# Substitutions in a nanobody against a phosphotransferase

The target was a phosphotransferase from Acetobacteraceae.

Target sequence: MTRDGILALIPHQGAMCMLDRVLDWNADRITCESAAHLSDANPLRREGRLGIVCGAEFAFQAAALHGALLAGGVPQRAGYVAAMRLTLVGADRLDDTRFGLLKISSMLELNDPGGLIYGFALQAEDGTALLQGRGTIAFPA

Starting nanobody, numbered sequentially along the chain: QVQLQESGGGLVQPGGSLRLSCAASGSISSFGLVGWYRQPPGKQREWVATISSDDSIDYADSVKGRFAISRDNAKNTVYLQMNDLKPEDTAVYYCNAIRRGRPSWGQGTQVTVSS

Predicted structure:
Amino acid sequence: MTRDGILALIPHQGAMCMLDRVLDWNADRITCESAAHLSDANPLRREGRLGIVCGAEFAFQAAALHGALLAGGVPQRAGYVAAMRLTLVGADRLDDTRFGLLKISSMLELNDPGGLIYGFALQAEDGTALLQGRGTIAFPA
Amino acid sequence: QVQLQESGGGLVQPGGSLRLSCAASGSISSFGLVGWYRQPPGKQREWVATISSDDSIDYADSVKGRFAISRDNAKNTVYLQMNDLKPEDTAVYYCNAIRRGRPSWGQGTQVTVSS
């Protein structure tokens, strides 16, 4: 699935879409690829930098894409990140050409009427771990 | 808004085959994703198979190797070939087409796999 397919399934448009390609997915997980961390036009930049925590946005977009694929469309009321915890921080900033293409993995760990838990991981092209964590996604009543 | 109509459901014995068709009232080539979802008795609707606008195809693990999705853009039709059917494949099967996150759904067709 290329970027055009991704843009059809998530609300993020233009430079706000952090994902370039879906590499693989199933009912439990999705893996995406991105070079958006190297774009000067990336809207998450602050003072010319893309801090490593911005990788969580890449992961949450992958999770949103995975949810849309499983459900056959976006929910009528958008979910939001109610909580996030980082379990590994492997760099200070994401915008490093040495990382090459990012691999973004989001894993559905809990699917409950009250909310979802996704584990996530970002890797450099060579497999170096850059960011790992878990997010809780809640849906408004 | 596109209208979708499924056909080809029915009663079949275990190990049998069915081919589902989904006719669209308009162009399906304009949708980022088309596919099949199913709702087993007493369960939530679940993903079965999808084909994206770039012709990438994905299957749920439970149907991989037994089901084949295809589309004919000239006929505005999506197909699901279902082989080696099992009792757990019993469900209402829904055709789906998605543009800009917005789904269009068919009314569904019943597939029953029973001896």

All structures and binding changes described here were predicted by computation, not measured.

1. The first mutant, I98V, shortened a CDR3 side chain that lay against the target's Leu9 and Gly72. Predicted affinity rose, and this became the running best. Val98 kept Leu9 and touched Gly73 instead of Gly72, while the binder's Ser52 gained contact with target Met1. The smaller side chain may have let the surfaces settle together more comfortably.

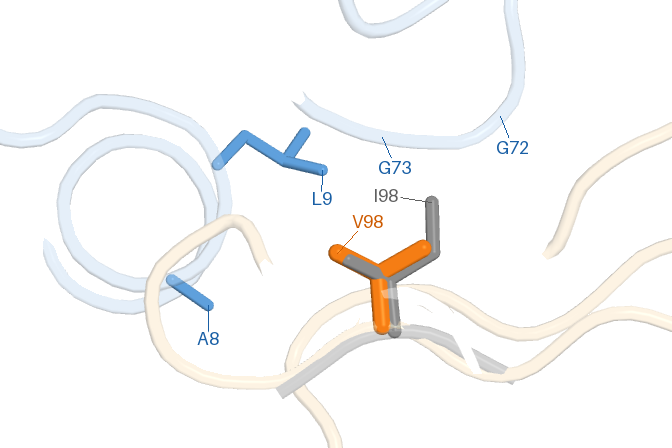
I98V, with the old side chain in gray, the new one in orange, and target Ala8, Leu9, Gly72 and Gly73 in blue. Dashes in these pictures mark polar contacts in a single prediction; a bond that most other predictions lack is treated as absent in the text.

2. G32R/S52T changed Gly32 in CDR1, which grazed the target's helical Gly5 and Ala8, and Ser52 in CDR2, which rested on target Met1. The result was a large predicted loss. No reliable binding pose emerged, so crowding by either larger side chain was only a possible explanation.

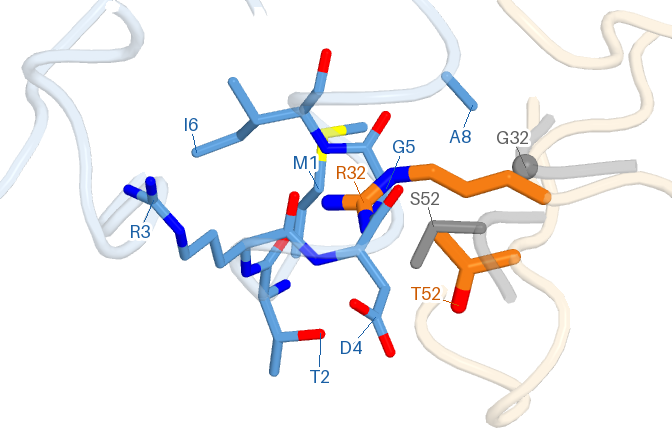
G32R/S52T laid onto the running best's pose, beside target Met1 through Ile6 and Ala8.

3. In S52V/S56L/P103Y, the old Ser52 touched target Met1, Ser56 hydrogen-bonded to that methionine's backbone, and Pro103 in CDR3 met target Gly73. This mutant ranked far worse and could not be placed with confidence. Leucine lacks serine's hydrogen-bonding hydroxyl, and all three substitutions added bulk, so any of them could have contributed.

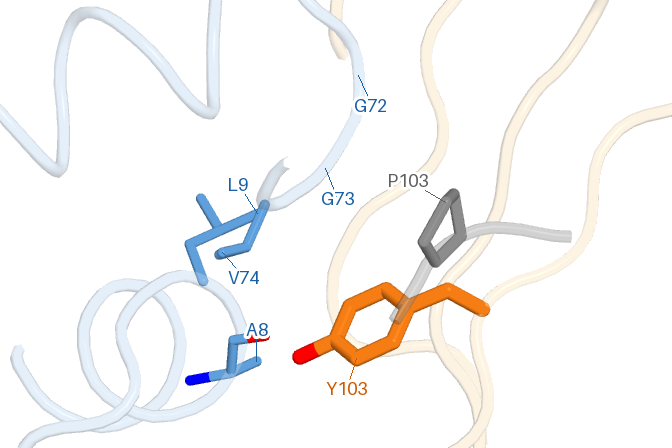
P103Y superimposed on the running best's pose, near target Ala8, Leu9 and Gly72 through Val74.

4. L33V trimmed a CDR1 leucine that contacted the target's Leu9 and Leu69. Predicted affinity stayed about level, and the running best was retained. Val33 reached only Leu9, and the backbone hydrogen bond between binder Arg100 and target Ala8 disappeared. Apparently neither lost contact was essential.

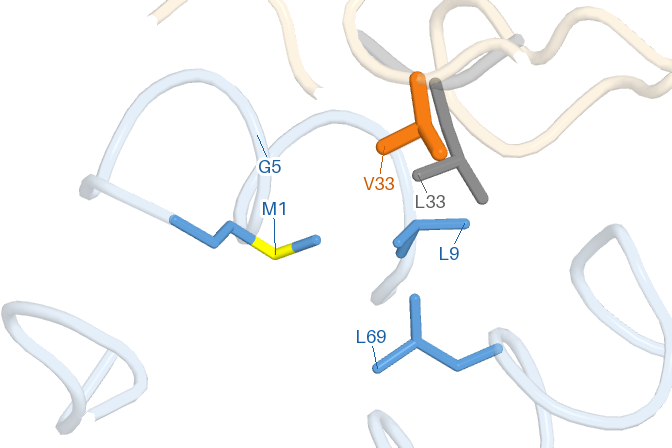
L33V among target Met1, Gly5, Leu9 and Leu69.

5. S52V/D58E replaced the serine beside target Met1 and a CDR2 aspartate that both lay against target Trp25 and hydrogen-bonded to it. The pair was predicted to weaken binding greatly, and the pose became uncertain. Glutamate's extra carbon may have misplaced the acidic group, or branched valine may have crowded Met1.

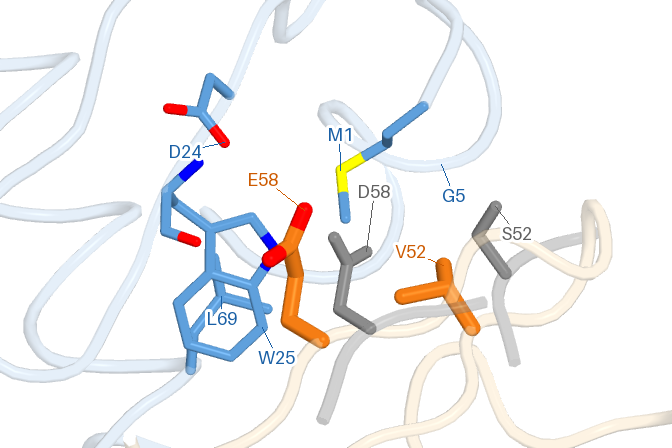
S52V/D58E with target Met1, Gly5, Asp24, Trp25 and Leu69.

6. S52A removed just the hydroxyl from the serine touching target Met1. Predicted affinity fell. Ala52 had no consistent contact with the target, suggesting that in this setting its methyl group was too short to stay against the methionine.

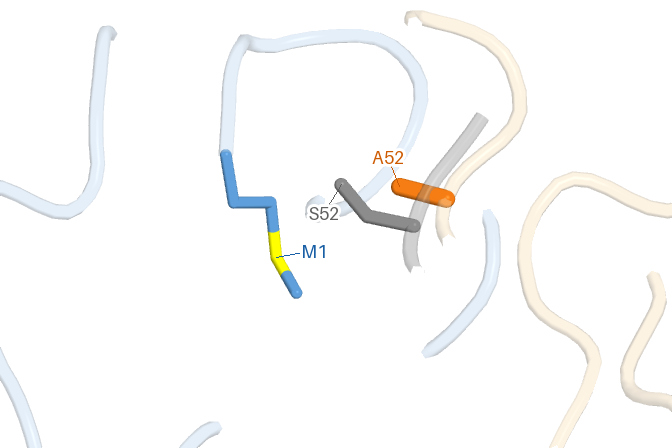
S52A beside target Met1.

7. S53T/R99K/P103I altered Ser53, which brushed target Asp4 and Gly5, Arg99, which brushed target Ala8, and Pro103, which sat against target Gly73. A large predicted loss followed. The nanobody adopted a different pose, with Ile103 on target Leu88 and neither Thr53 nor Lys99 steadily engaged. The substitutions may have destabilized the original arrangement, but their effects could not be separated.

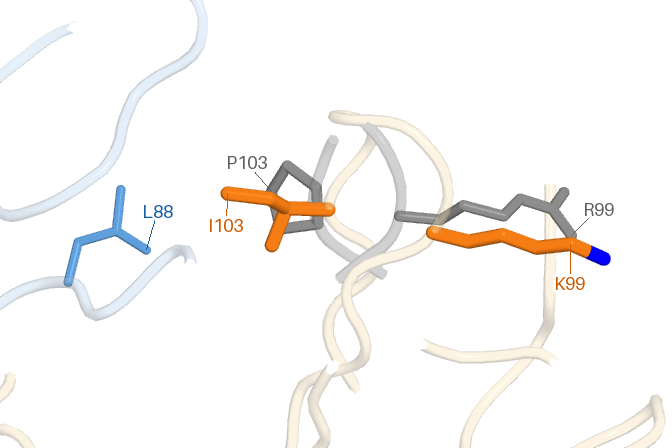
P103I and R99K with target Leu88, the earlier binder laid onto the mutant's pose.

8. S53L/D54L put leucines at adjacent CDR2 positions. Ser53 had only skimmed target Asp4 and Gly5, whereas Asp54 contacted target Met1 and Thr2 and hydrogen-bonded to the Thr2 backbone. Predicted affinity fell sharply, with no dependable pose. A plausible cause was that hydrocarbon side chains could not satisfy the polar groups at the start of the target chain.

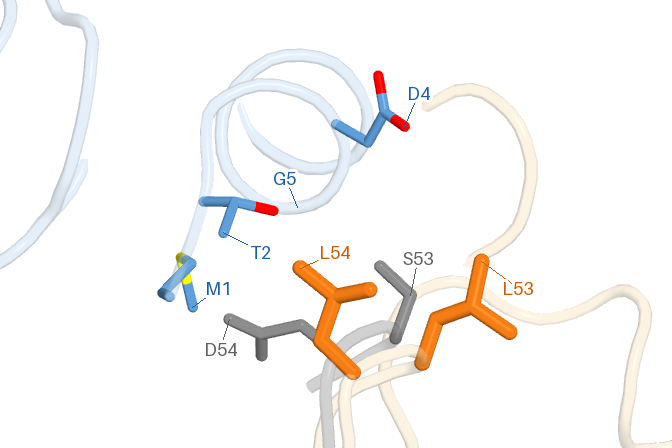
S53L/D54L overlaid on the running best's pose, with target Met1, Thr2, Asp4 and Gly5.

9. S29T/L33V/D58N changed Ser29 in CDR1, which had no steady target contact, Leu33, which touched target Leu9 and Leu69, and Asp58, the partner of target Trp25. It ranked better and became the running best. Asn58 kept the Trp25 interactions and added hydrogen bonds to that residue's backbone and to target Asp24. Thr29 remained unengaged, and Val33 touched only Leu9. Elsewhere in the binder, Thr50 met Trp25, Asp54 moved its hydrogen bond from the backbone of target Thr2 to that of Met1, Val98 left target Gly73, and Arg100 lost its bond to target Ala8. D58N was the likeliest contributor, since a neutral amide can donate a hydrogen bond to Asp24 where aspartate would repel it, but it was never tried alone.

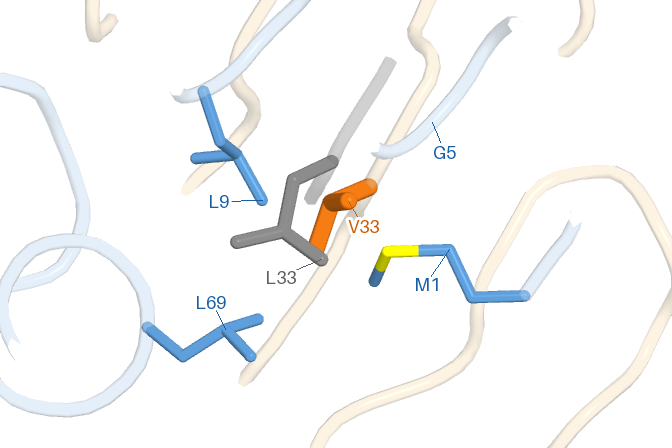
L33V shown with target Met1, Gly5, Leu9 and Leu69.

10. G32S/S52R/P103D replaced the glycine near target Gly5 and Ala8, the serine on target Met1, and the proline that now only grazed target Gly72 and Gly73. It was predicted to weaken binding greatly and gave no trustworthy pose. Arginine may have been too large beside Met1, or the new charges may have lacked partners.

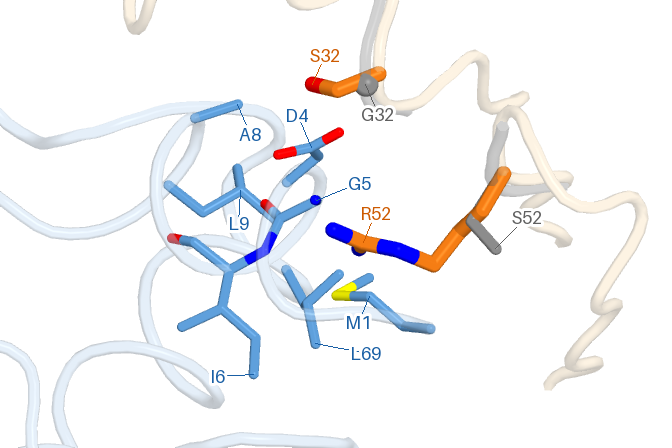
S52R and G32S laid onto the running best's pose, near target residues including Met1, Asp4, Gly5 and Ala8.

11. S52A was tried on the updated running best, where Ser52 still touched target Met1. It ranked about the same and was not kept. Unlike in mutant 6, Ala52 held on to Met1, and binder Asp54 regained its hydrogen bond to the target's Thr2 backbone. The cost of removing the hydroxyl seemed to depend on the surrounding sequence.

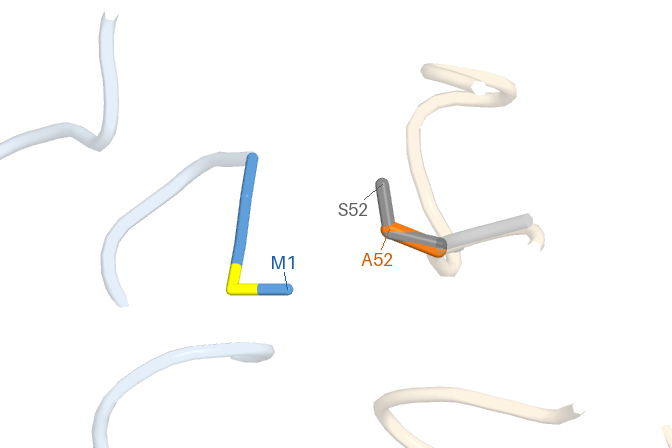
S52A next to the target's Met1.

12. T50Y/S56N changed two CDR2 residues: Thr50, which leaned on target Trp25, and Ser56, which hydrogen-bonded to the target's Met1 backbone. The predicted loss was large, and no convincing complex emerged. The tyrosine ring may not have fitted beside Trp25, or asparagine may have overshot the backbone group that serine reached.

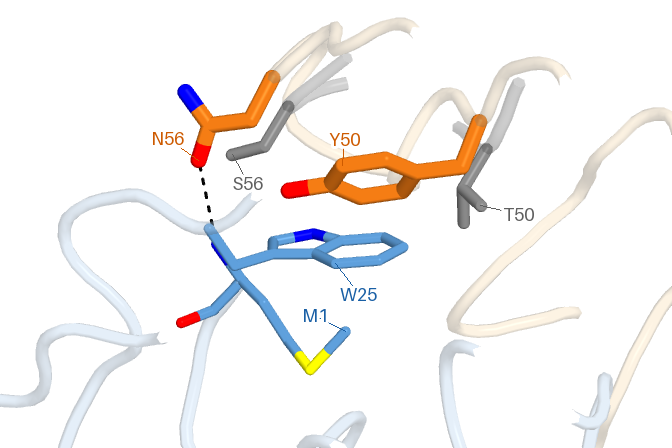
T50Y/S56N with target Met1 and Trp25.

13. D54N swapped acid for amide at the residue that lay against target Met1 and Thr2 and hydrogen-bonded to the Met1 backbone. Predicted affinity fell steeply, leaving no reliable pose. Because the two side chains are nearly the same size, this pointed to a need for the carboxylate itself, perhaps as a strong hydrogen-bond acceptor near the target's positively charged amino terminus.

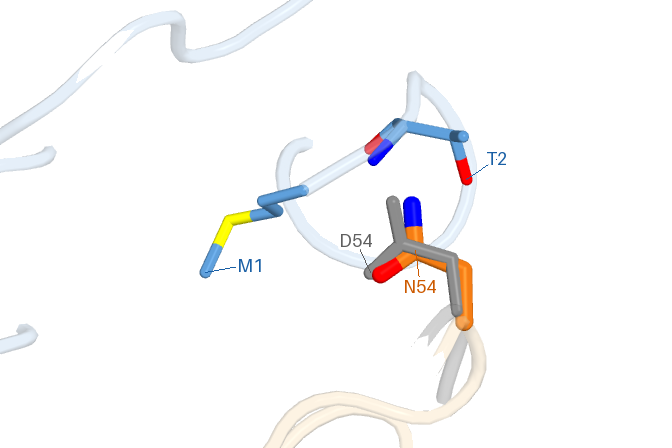
D54N superimposed on the running best's pose, beside target Met1 and Thr2.

14. D54S/V98I/P103I altered that same aspartate, the valine on target Leu9, and the proline skimming target Gly72 and Gly73. The mutant ranked far worse, and its placement was uncertain. Given mutant 13, losing the carboxylate could have been enough, though the isoleucines may have added to the cost.

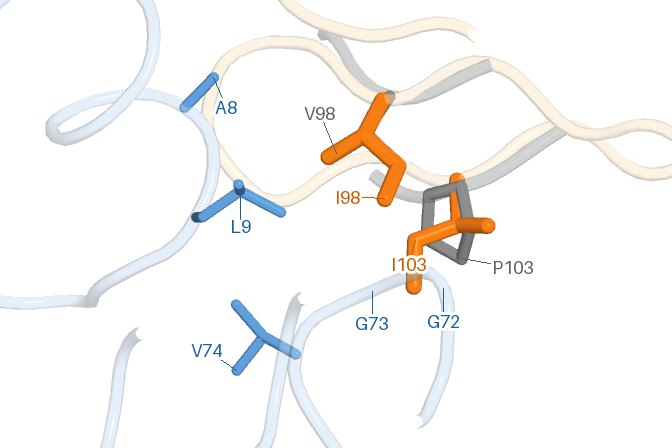
V98I and P103I overlaid on the running best's pose, with target Ala8, Leu9 and Gly72 through Val74.

15. G32P/S52A replaced the glycine lightly touching target Gly5 and Ala8 and the serine against target Met1. It brought a predicted gain and became the running best. Pro32 nestled against target Asp4 and Ala8, while Ala52 kept Met1. The binder's Val33 also reached Gly5, its Ser53 hydrogen-bonded to Asp4, and its Asp54 recovered the bond to the target's Thr2 backbone. Since S52A alone had been neutral on this background, proline probably made the difference, perhaps by filling space against the helix and stiffening CDR1.

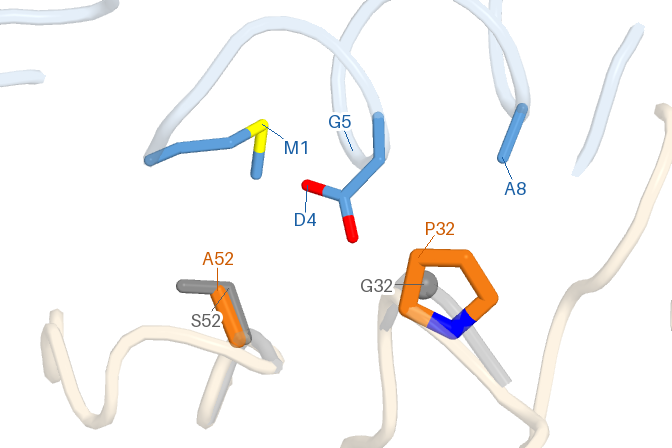
G32P/S52A with target Met1, Asp4, Gly5 and Ala8.

16. A52L enlarged the alanine resting on target Met1. Predicted affinity fell a long way, so alanine stayed. Leu52 still touched Met1, but binder Pro32 and Ser53 lost their contacts with target Asp4, and Val33 lost target Gly5. The extra bulk seemed to prop the neighboring residues away from the helix.

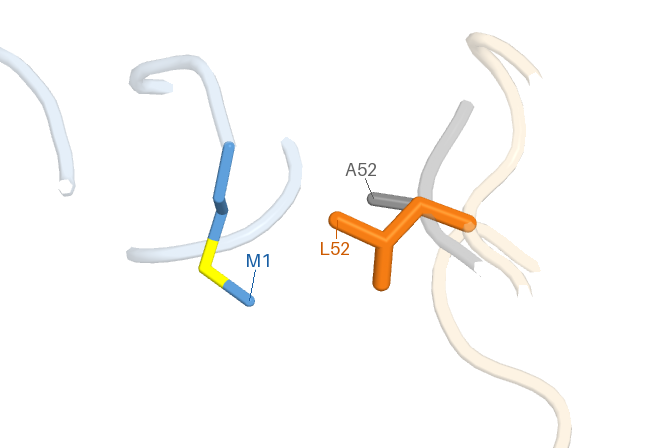
A52L alongside target Met1.

The best design overall was mutant 15, which carried S29T/G32P/L33V/S52A/D58N/I98V and ranked far better than the starting nanobody.

Final sequence: QVQLQESGGGLVQPGGSLRLSCAASGSITSFPVVGWYRQPPGKQREWVATIASDDSINYADSVKGRFAISRDNAKNTVYLQMNDLKPEDTAVYYCNAVRRGRPSWGQGTQVTVSS

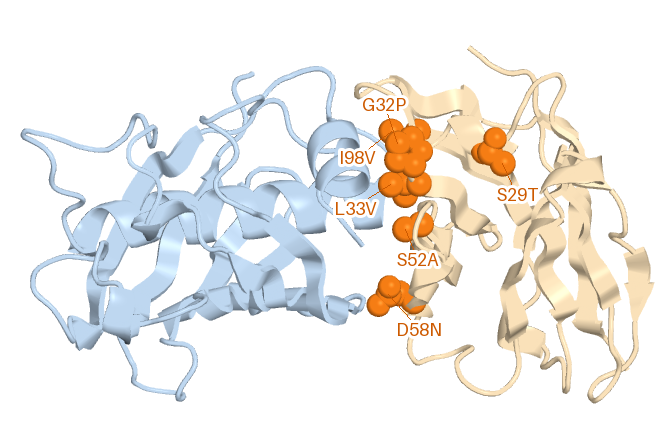
The final complex, with the target in pale blue, the binder in pale orange, and side chains that differ from the start as orange spheres.

The predictions favored a binder that fitted closely around the target's amino terminus, its first helix and the strand bearing Trp25. In CDR2, that meant aspartate at 54 and serine at 56 for the terminal backbone, serine at 53 for target Asp4, threonine at 50 against Trp25, and probably asparagine at 58 for target Asp24 and Trp25. Compact nonpolar residues suited the helix: proline at 32, valine or leucine at 33, and valine at 98. The binder's Tyr37, Trp47, Asn96 and Trp105 covered the target stretch from Leu69 to Gly72, and its Gly101 bonded to the backbone of target Ala8, but none of these was varied.

The clearest things to avoid, by these predictions, were removing the charge at binder position 54 and putting anything larger than serine or alanine at 52. Replacing Thr50, Ser53, Ser56 or Pro103 also accompanied large predicted losses, though only alongside other substitutions, so the case for keeping each was less certain.